Q: How does a small protein grip a site that combines exposed strand backbone, which needs hydrogen-bond partners, with greasy side chains lying close to charged ones? The target is the cyclic di-GMP phosphodiesterase CdpA from Variovorax sp., possibly one domain of it, and the design is a 68-residue minibinder.

Target sequence: MVRQLRLGGTVRLGLSISAQSARRDHWWASLMVLLRREPELAARLVVEIAGEPTLPDLESVRDFCLQLQLCGCRVAIKHFGGDSGNLAAAKVCRPDIIKLDPVFIRRAREDRFGRELLEEMLALCGSFAPSIVVDGIEREEDIRMALDAGAEWLQGCGIPAGAPLHEGTLARGPGGRA

Starting design: LERDGVTIDVDVEVVYRVDADRRVSDDREVIVVLTPRIRPDVDPDLAAEVIFDELRRQLRAGLRRYGR

Here is the predicted structure of the unmutated complex.
Amino acid sequence: MVRQLRLGGTVRLGLSISAQSARRDHWWASLMVLLRREPELAARLVVEIAGEPTLPDLESVRDFCLQLQLCGCRVAIKHFGGDSGNLAAAKVCRPDIIKLDPVFIRRAREDRFGRELLEEMLALCGSFAPSIVVDGIEREEDIRMALDAGAEWLQGCGIPAGAPLHEGTLARGPGGRA
Amino acid sequence: LERDGVTIDVDVEVVYRVDADRRVSDDREVIVVLTPRIRPDVDPDLAAEVIFDELRRQLRAGLRRYGR
């Protein structure tokens, strides 16, 4: 699947790991040697941390994220807002990317309160990280809702691969909100 | 993904960037995210070896595309 991507844009590689795997073991130490030597490779790698670190492990996760960032990699925190644990990780690790739990786009489908909640969560996450991903896109309507809420990055099976989305989504004013 | 008699399933997802005030363009930035799915009966050290070997290969392959 991945080898079907076009070369028209910048392609980065992500690896999703559990919080328990976010430790400076010999596997990561060996990779970091490579990344320090080749900053162009490091700039292409995003490490996503899933799951909930326990409180004693949070300092280890913070150190791990910092070491990756010092190599030039980006760090993402997954499932923000769905479980209570990832708020603490987001505050401590200073991630480059926060990925919202898919529950928020699902709630936005249900009513106006869900749509307002999505917008508020995007604004909140912007205080913790420069890039926010709306996960759980299943339909084209989800794309419009996410864009209207201010999303910059989208993930999910509802996004047409390799096709532009712009023909039906033009805004009447700045950002689709007047 | 299979190496040395070990099979590790890897889910692939794509994260797409869009303009903040408009639509997704043809020149959109993407992140291709690999999520290994490790069965409980697989040796964790062997799984890590396979995953990190594949990660290095994928990083180098992408760089070679841009460099050649």
């Amino acid at each position: 699947m991945v080898r079907q991507l076009r070369l028209g844009g910048t392609v980065r590689l992500g690896l999703s790991i559990s919080a328990q795997s976010a430790r400076r073991d010999h596997w990561w130490a060996s990779l970091m040697v490579l990344l320090r030597r080749e900053p162009e490779l490091a700039a292409r790698l995003v490490v996503e941390i899933a799951g909930e670190p326990t409180l004693p492990d949070l300092e280890s996760v913070r150190d791990f994220c910092l070491q990756l960032q010092l190599c030039g990699c980006r760090v993402a925190i997954k499932h923000f807002g769905g479980d209570s644990g990832n708020l603490a990780a987001a505050k401590v690790c200073r991630p480059d990317i926060i990925k919202l739990d898919p529950v928020f786009i699902r709630r936005a489908r249900e009513d106006r309160f869900g749509r307002e909640l999505l917008e508020e969560m995007l604004a909140l996450c912007g205080s913790f990280a420069p890039s926010i991903v709306v996960d759980g896109i299943e339909r084209e309507e989800d794309i419009r809702m996410a864009l209207d809420a201010g999303a910059e990055w989208l993930q999910g099976c509802g996004i047409p691969a390799g096709a532009p989305l712009h023909e039906g989504t033009l805004a009447r004013g700045p950002g689709g909100r007047a | 993904l299979e190496r040395d008699g070990v099979t590790i399933d890897v889910d692939v997802e794509v994260v797409y960037r869009v303009d903040a005030d408009r639509r997704v363009s043809d020149d959109r930035e993407v992140i291709v995210v690999l999520t290994p799915r490790i069965r409980p009966d697989v040796d964790p050290d062997l799984a890590a070896e396979v995953i990190f070997d594949e990660l290095r290969r994928q990083l180098r392959a992408g760089l070679r595309r841009y460099g050649r």

A: The binder's second and third strands pair with the target's backbone, while its helix covers a hydrophobic patch. All structures here are models, and the effects on binding are estimates that no experiment has checked.

Q: What happens with E49T+L59I, both in the binder's helix?

A: The pair is predicted to be harmless but no help, so the starting design stays. Glu49 rests on the target's Trp27, whereas Thr49 only grazes its Leu34. Ile59 keeps target Leu13 and meets Leu41 and Arg44, but loses Leu45 and the backbone hydrogen bond to Arg44. The binder shifts, and the gains may offset the losses.

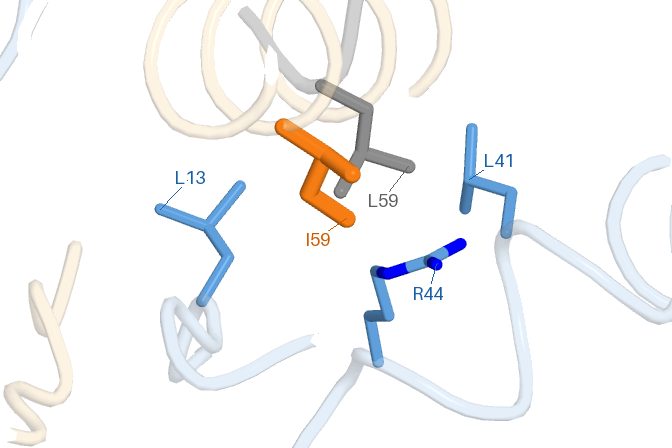
L59I beside target Leu13, Leu41 and Arg44, with the old binder laid onto the new pose, the old side chain gray, the new one orange and the target's residues blue. Only one of the repeated predictions is pictured each time, with dashes for its possible hydrogen bonds; the text follows the consensus of the predictions, so the two can differ.

Q: And E13D+E49F?

A: Predicted binding is about the same. On the second strand, the shorter Asp13 loses the hydrogen bond to target Gln155. Phe49 lies against target Trp27 as the glutamate does, and although the pose moves, the ring finds no new partner.

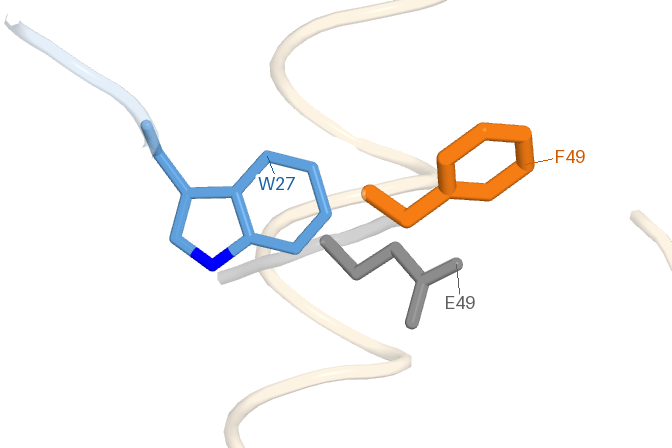
E49F beside the target's Trp27.

Q: What about I31V+L55V+Q58N+G62A?

A: Together they are predicted to be neutral. Val31, on the third strand, keeps the target's Arg12 but no longer reaches its Val46 and Trp153. In the helix, Val55 retains target Leu13 and Leu15, Asn58 settles against that same Leu13, and Ala62 stays at the fringe of target Arg44, which loses its hydrogen bond with binder Leu59.

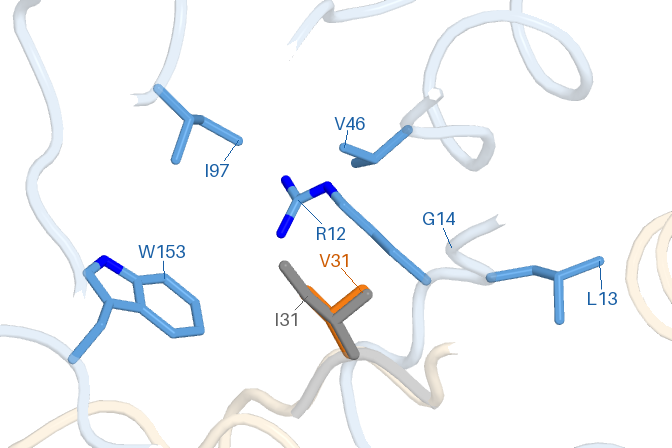
I31V among target Arg12, Val46, Ile97 and Trp153.

Q: How does I51V fare?

A: It is predicted to be harmless, with no gain. Either side chain at this helix position only brushes the target's Leu15, so the missing methyl group probably has little to contribute.

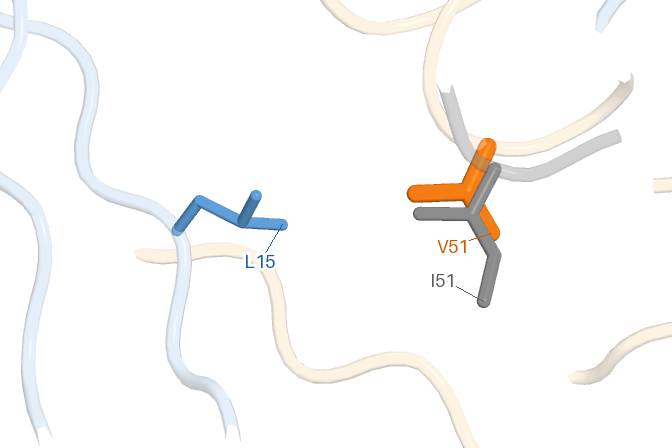
I51V next to the target's Leu15.

Q: What does E2T+R28H+I31W+V32I do?

A: This mutant is predicted to bind worse. Beforehand, Glu2 has no stable partner, Arg28 skims target Gly9 and Thr10, Ile31 contacts target Arg12, Val46 and Trp153, and Val32 pairs with the target's backbone. The mutant cannot be placed reliably on the target, so contacts cannot explain the loss or single out a swap.

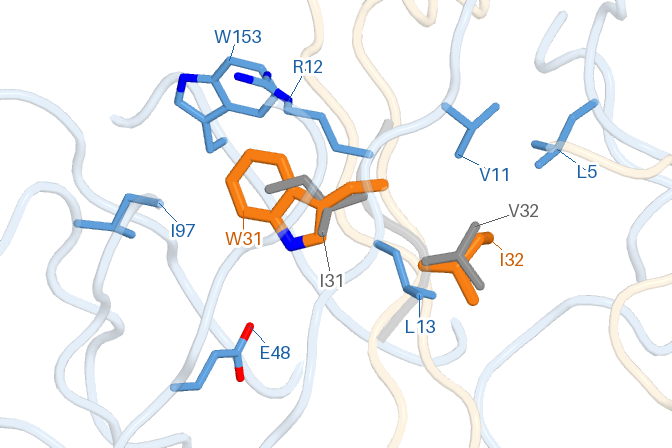
I31W+V32I with target Val11, Arg12, Leu13, Glu48 and Trp153.

Q: And D27S+E49L?

A: No real change in binding is predicted. Loop residue Asp27 has only faint contact with target Gly8 and Gly9, and Ser27 has none that lasts. Leu49 sits on target Trp27, as glutamate and phenylalanine do, which suggests a tolerant position.

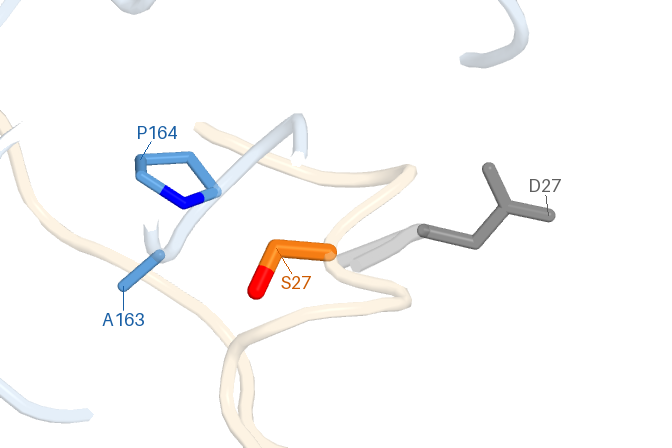
D27S with target Ala163 and Pro164, the old binder overlaid on the new pose.

Q: What does E13D do alone?

A: It is predicted to be harmless, and the starting design remains the best design so far. Shortening the acid again removes the hydrogen bond to target Gln155, so that bond seems to be worth little here, perhaps because water can replace it.

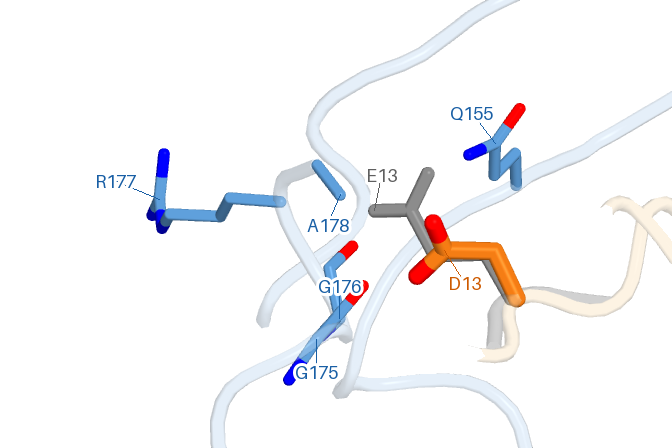
E13D with the target's Gln155 and its tail, Gly175 to Ala178.

Q: What about F52V+L55I, in the helix?

A: This mutant is predicted to bind far better and becomes the best design so far. Phe52 lies against the target's Trp27, Trp28 and Leu31, while the smaller Val52 meets its Leu31 and Leu34. Position 55 moves from target Leu13 and Leu15 to Leu41.

The binder resettles: its Ile38 reaches target Trp27, and its Glu13 forms a salt bridge with target Lys99, albeit near the like-charged Glu48. Binder Ile31 loses target Val46 and Trp153. A less bulky helix face may seat more comfortably, but the credit belongs to the pair.

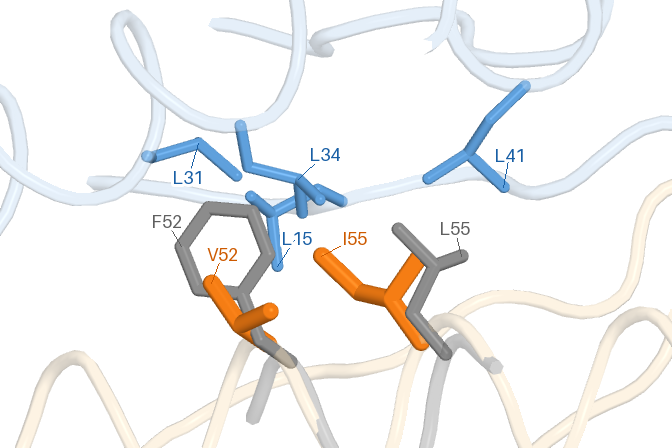
F52V+L55I with target Leu15, Leu31, Leu34 and Leu41, the old binder overlaid on the new pose.

Q: On that background, how does P44F+L63S fare?

A: It is predicted to be very harmful and is dropped. Pro44 contacts the target's His26, whereas Phe44 moves onto its Trp27. At the helix's other end, Leu63 covers target Val11, but the small, polar Ser63 merely skims target Arg44. The pose shifts, breaking binder Glu13's salt bridge and binder Arg28's backbone pairing with target Thr10. Either swap could be responsible.

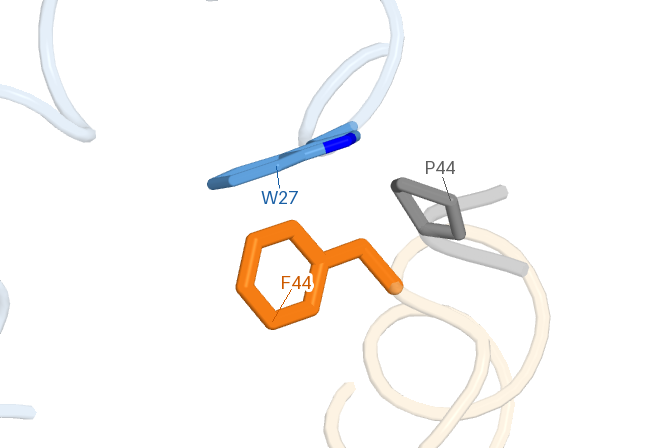
P44F beside target Trp27, the old binder overlaid on the new pose.

Q: And the loop swaps V18K+V24A?

A: Worse binding is predicted. Val18 nestles among target Leu147, Glu152 and Leu154; Lys18 keeps the backbone bond to Glu152 but lets go of Leu154. Ala24 trades glancing hydrophobic contacts for target Pro164. A charge may suit this leucine-lined spot poorly, though its effect is not isolated.

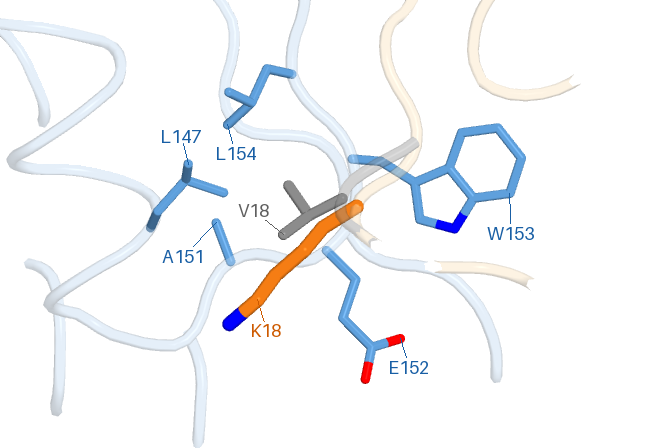
V18K among target Leu147, Glu152 and Leu154.

Q: What does R28Y do?

A: The swap is predicted to be helpful and is carried forward. Arg28, on the third strand, leans on target Leu7. Tyr28 preserves the backbone pairing with target Thr10, lies against its Gly9 and hydrogen-bonds to the backbone of its Arg6. A flat ring with a polar tip plausibly suits a loop where glycine leaves the backbone exposed.

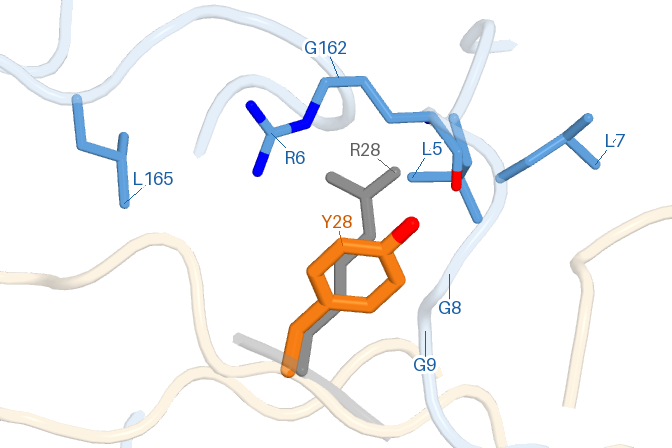
R28Y beside the target's Leu5 to Gly9.

Q: And E29Q+V32W, on the same strand?

A: That mutant is predicted to bind worse. Gln29 still touches target Trp153, but the salt bridge to target Arg12 becomes an ordinary hydrogen bond. Trp32 keeps the backbone pairing yet loses valine's contact with target Leu13. The lost charge, the added bulk or both may be the cause.

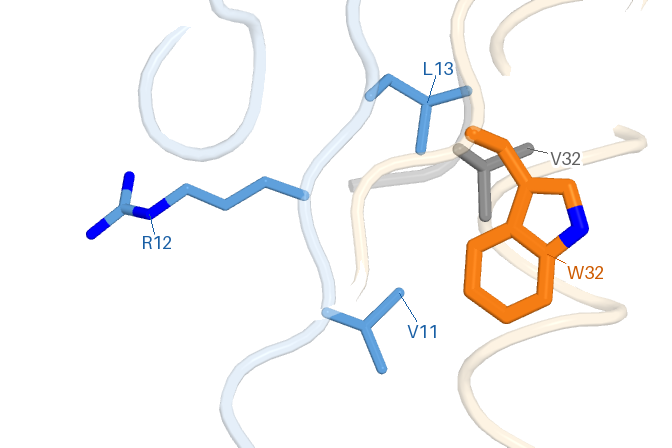
V32W with target Val11, Arg12 and Leu13.

Q: What about G67A, in the binder's tail?

A: It is predicted to be harmful. Gly67 hovers by target Leu7, Gly8 and Gly9, and Ala67 is similarly loose against target Gly9 and Val11 in a shifted pose. These contacts explain little; glycine may permit a backbone shape that alanine resists.

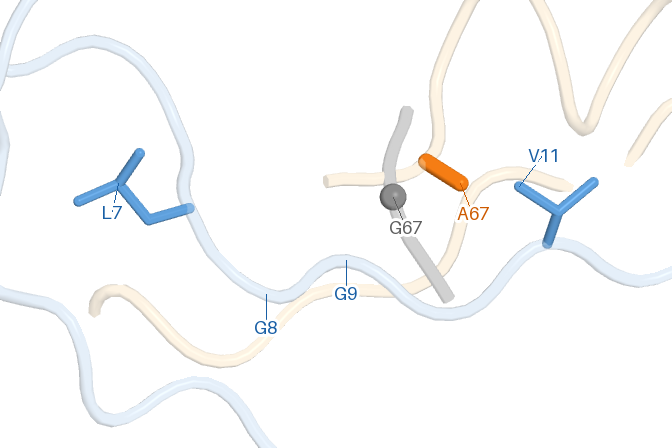
G67A near target Leu7, Gly8, Gly9 and Val11.

Q: How does I31W fare by itself?

A: Better binding is predicted, and it joins the best design so far. In the current pose, Ile31 contacts only the target's Arg12. Trp31 also spans target Val46, Glu48, Ile97 and Lys99, and binder Glu13 gains a hydrogen bond to target Gln155. The broad indole probably fills space over both hydrophobic residues and the carbon stems of charged ones. The earlier mutant containing I31W has other swaps and a different background, so a group's result need not hold for each member.

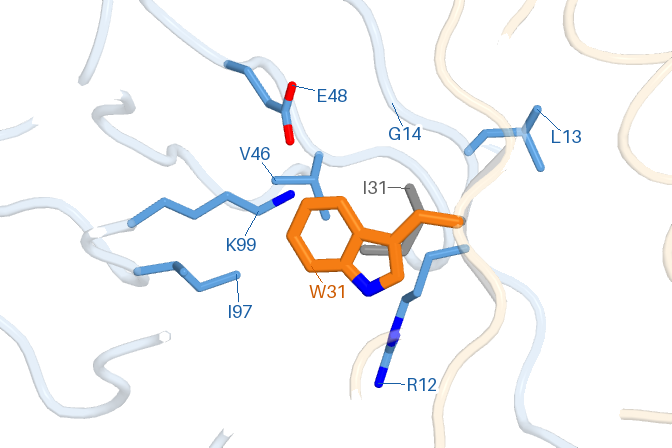
I31W among target Arg12, Val46, Glu48, Ile97 and Lys99.

Q: And V15L+V30I?

A: These are predicted to be harmless, but bring no advantage and are not kept. Binder Leu15 covers the same target residues as valine: Val133, Trp153 and Gln155. Position 30 bonds to target Thr10 and Arg12 through its backbone, which isoleucine supplies equally well.

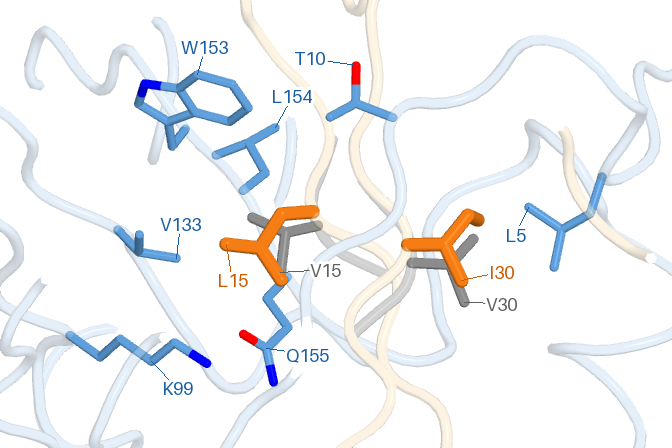
V15L+V30I with target Thr10, Val133, Trp153 and Gln155.

Q: What happens with L1M+V30I+T35R+I55L?

A: The mutant is predicted to bind better, and all four swaps are carried forward. The contacts do not show why. Position 1 has no steady partner, Ile30 keeps its backbone bonds, and Leu55 meets target Leu13, Leu41 and Leu45 just as isoleucine does. Arg35 even exchanges threonine's light touch on target Ser16 for a place near the like-charged Lys78. Elsewhere, binder Pro44 gains target His26, while binder Val32 loses target Leu13.

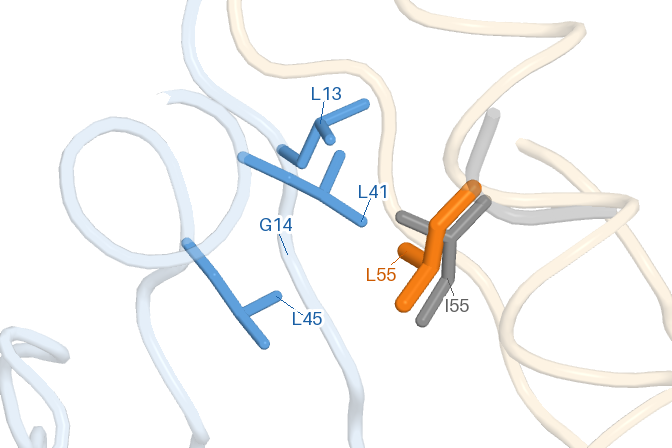
I55L among target Leu13, Leu41 and Leu45.

Q: What about R22M+G62I?

A: The pair is predicted to be harmful. In the binder's loop, Met22 gives up a salt bridge with target Asp148 to lie on its Ile143, Arg144 and Leu147. In the helix, Ile62 reaches target Val11, which glycine hardly meets, but binder Tyr66 loses its own contact there. The added hydrophobic surface apparently fails to repay what is displaced.

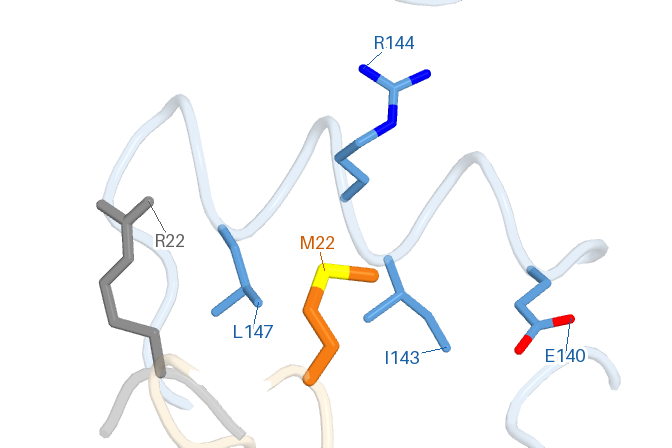
R22M with target Ile143, Arg144 and Leu147, the old binder overlaid on the new pose.

Q: And Y16S, on the second strand?

A: Predicted binding is essentially unchanged, so tyrosine stays. Ser16 loses the target's Pro160 but retains its Ile159 and the backbone bond to its Leu154, suggesting that the ring is dispensable.

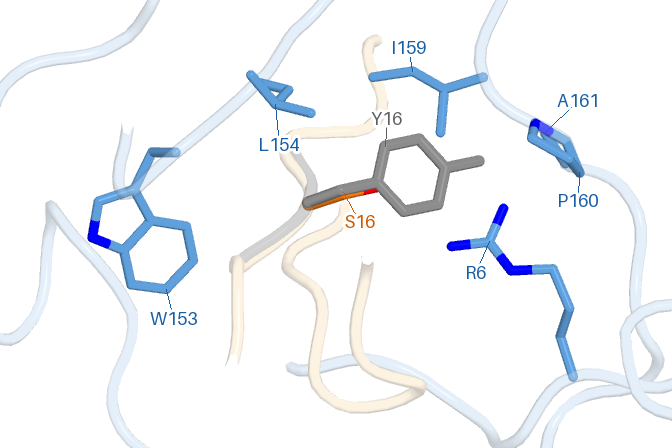
Y16S with target Leu154, Ile159 and Pro160.

Q: Which design comes out best overall?

A: The one carrying L1M+R28Y+V30I+I31W+T35R+F52V, with position 55 back to leucine. It is predicted to bind far better than the start, and its modeled interface is confident.

Final design: MERDGVTIDVDVEVVYRVDADRRVSDDYEIWVVLRPRIRPDVDPDLAAEVIVDELRRQLRAGLRRYGR

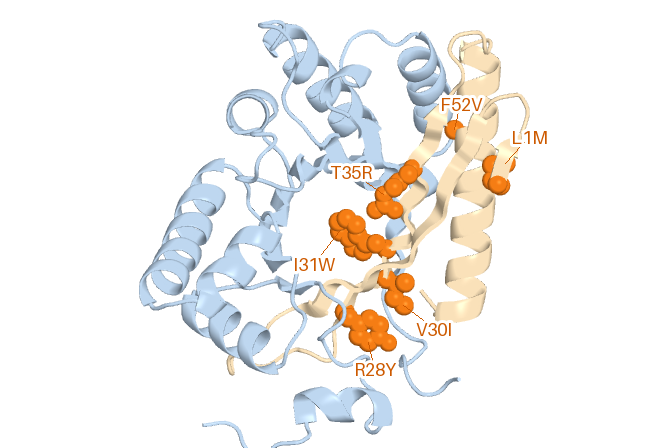
The final complex, with the target pale blue, the binder pale orange and the side chains that differ from the start as orange spheres.

Q: So what does this target want from a binder?

A: The predictions favor a framework of paired backbone: binder positions 28, 30, 32 and 34 along target Thr10 to Ser16, and positions 16 and 18 against target Leu154 and Glu152. On that framework, the clearest preferences, each seen alone, are tyrosine at 28 for the target's glycine-rich loop and tryptophan at 31 for the surface around its Val46 and Ile97.

On the helix, they favor modest aliphatic side chains facing the target's leucines, as with binder Val52, Leu55 and Leu59, though Val52's benefit appears only in a pair. Binder positions 15, 16, 49 and 51 tolerate the swaps tried.

They also favor keeping the binder's Gly67. With less certainty, because these swaps come in pairs, they argue against removing the charges of binder Arg22 and Glu29, placing lysine at 18, adding bulk at 32, 44 or 62, or replacing Leu63 with a small polar residue.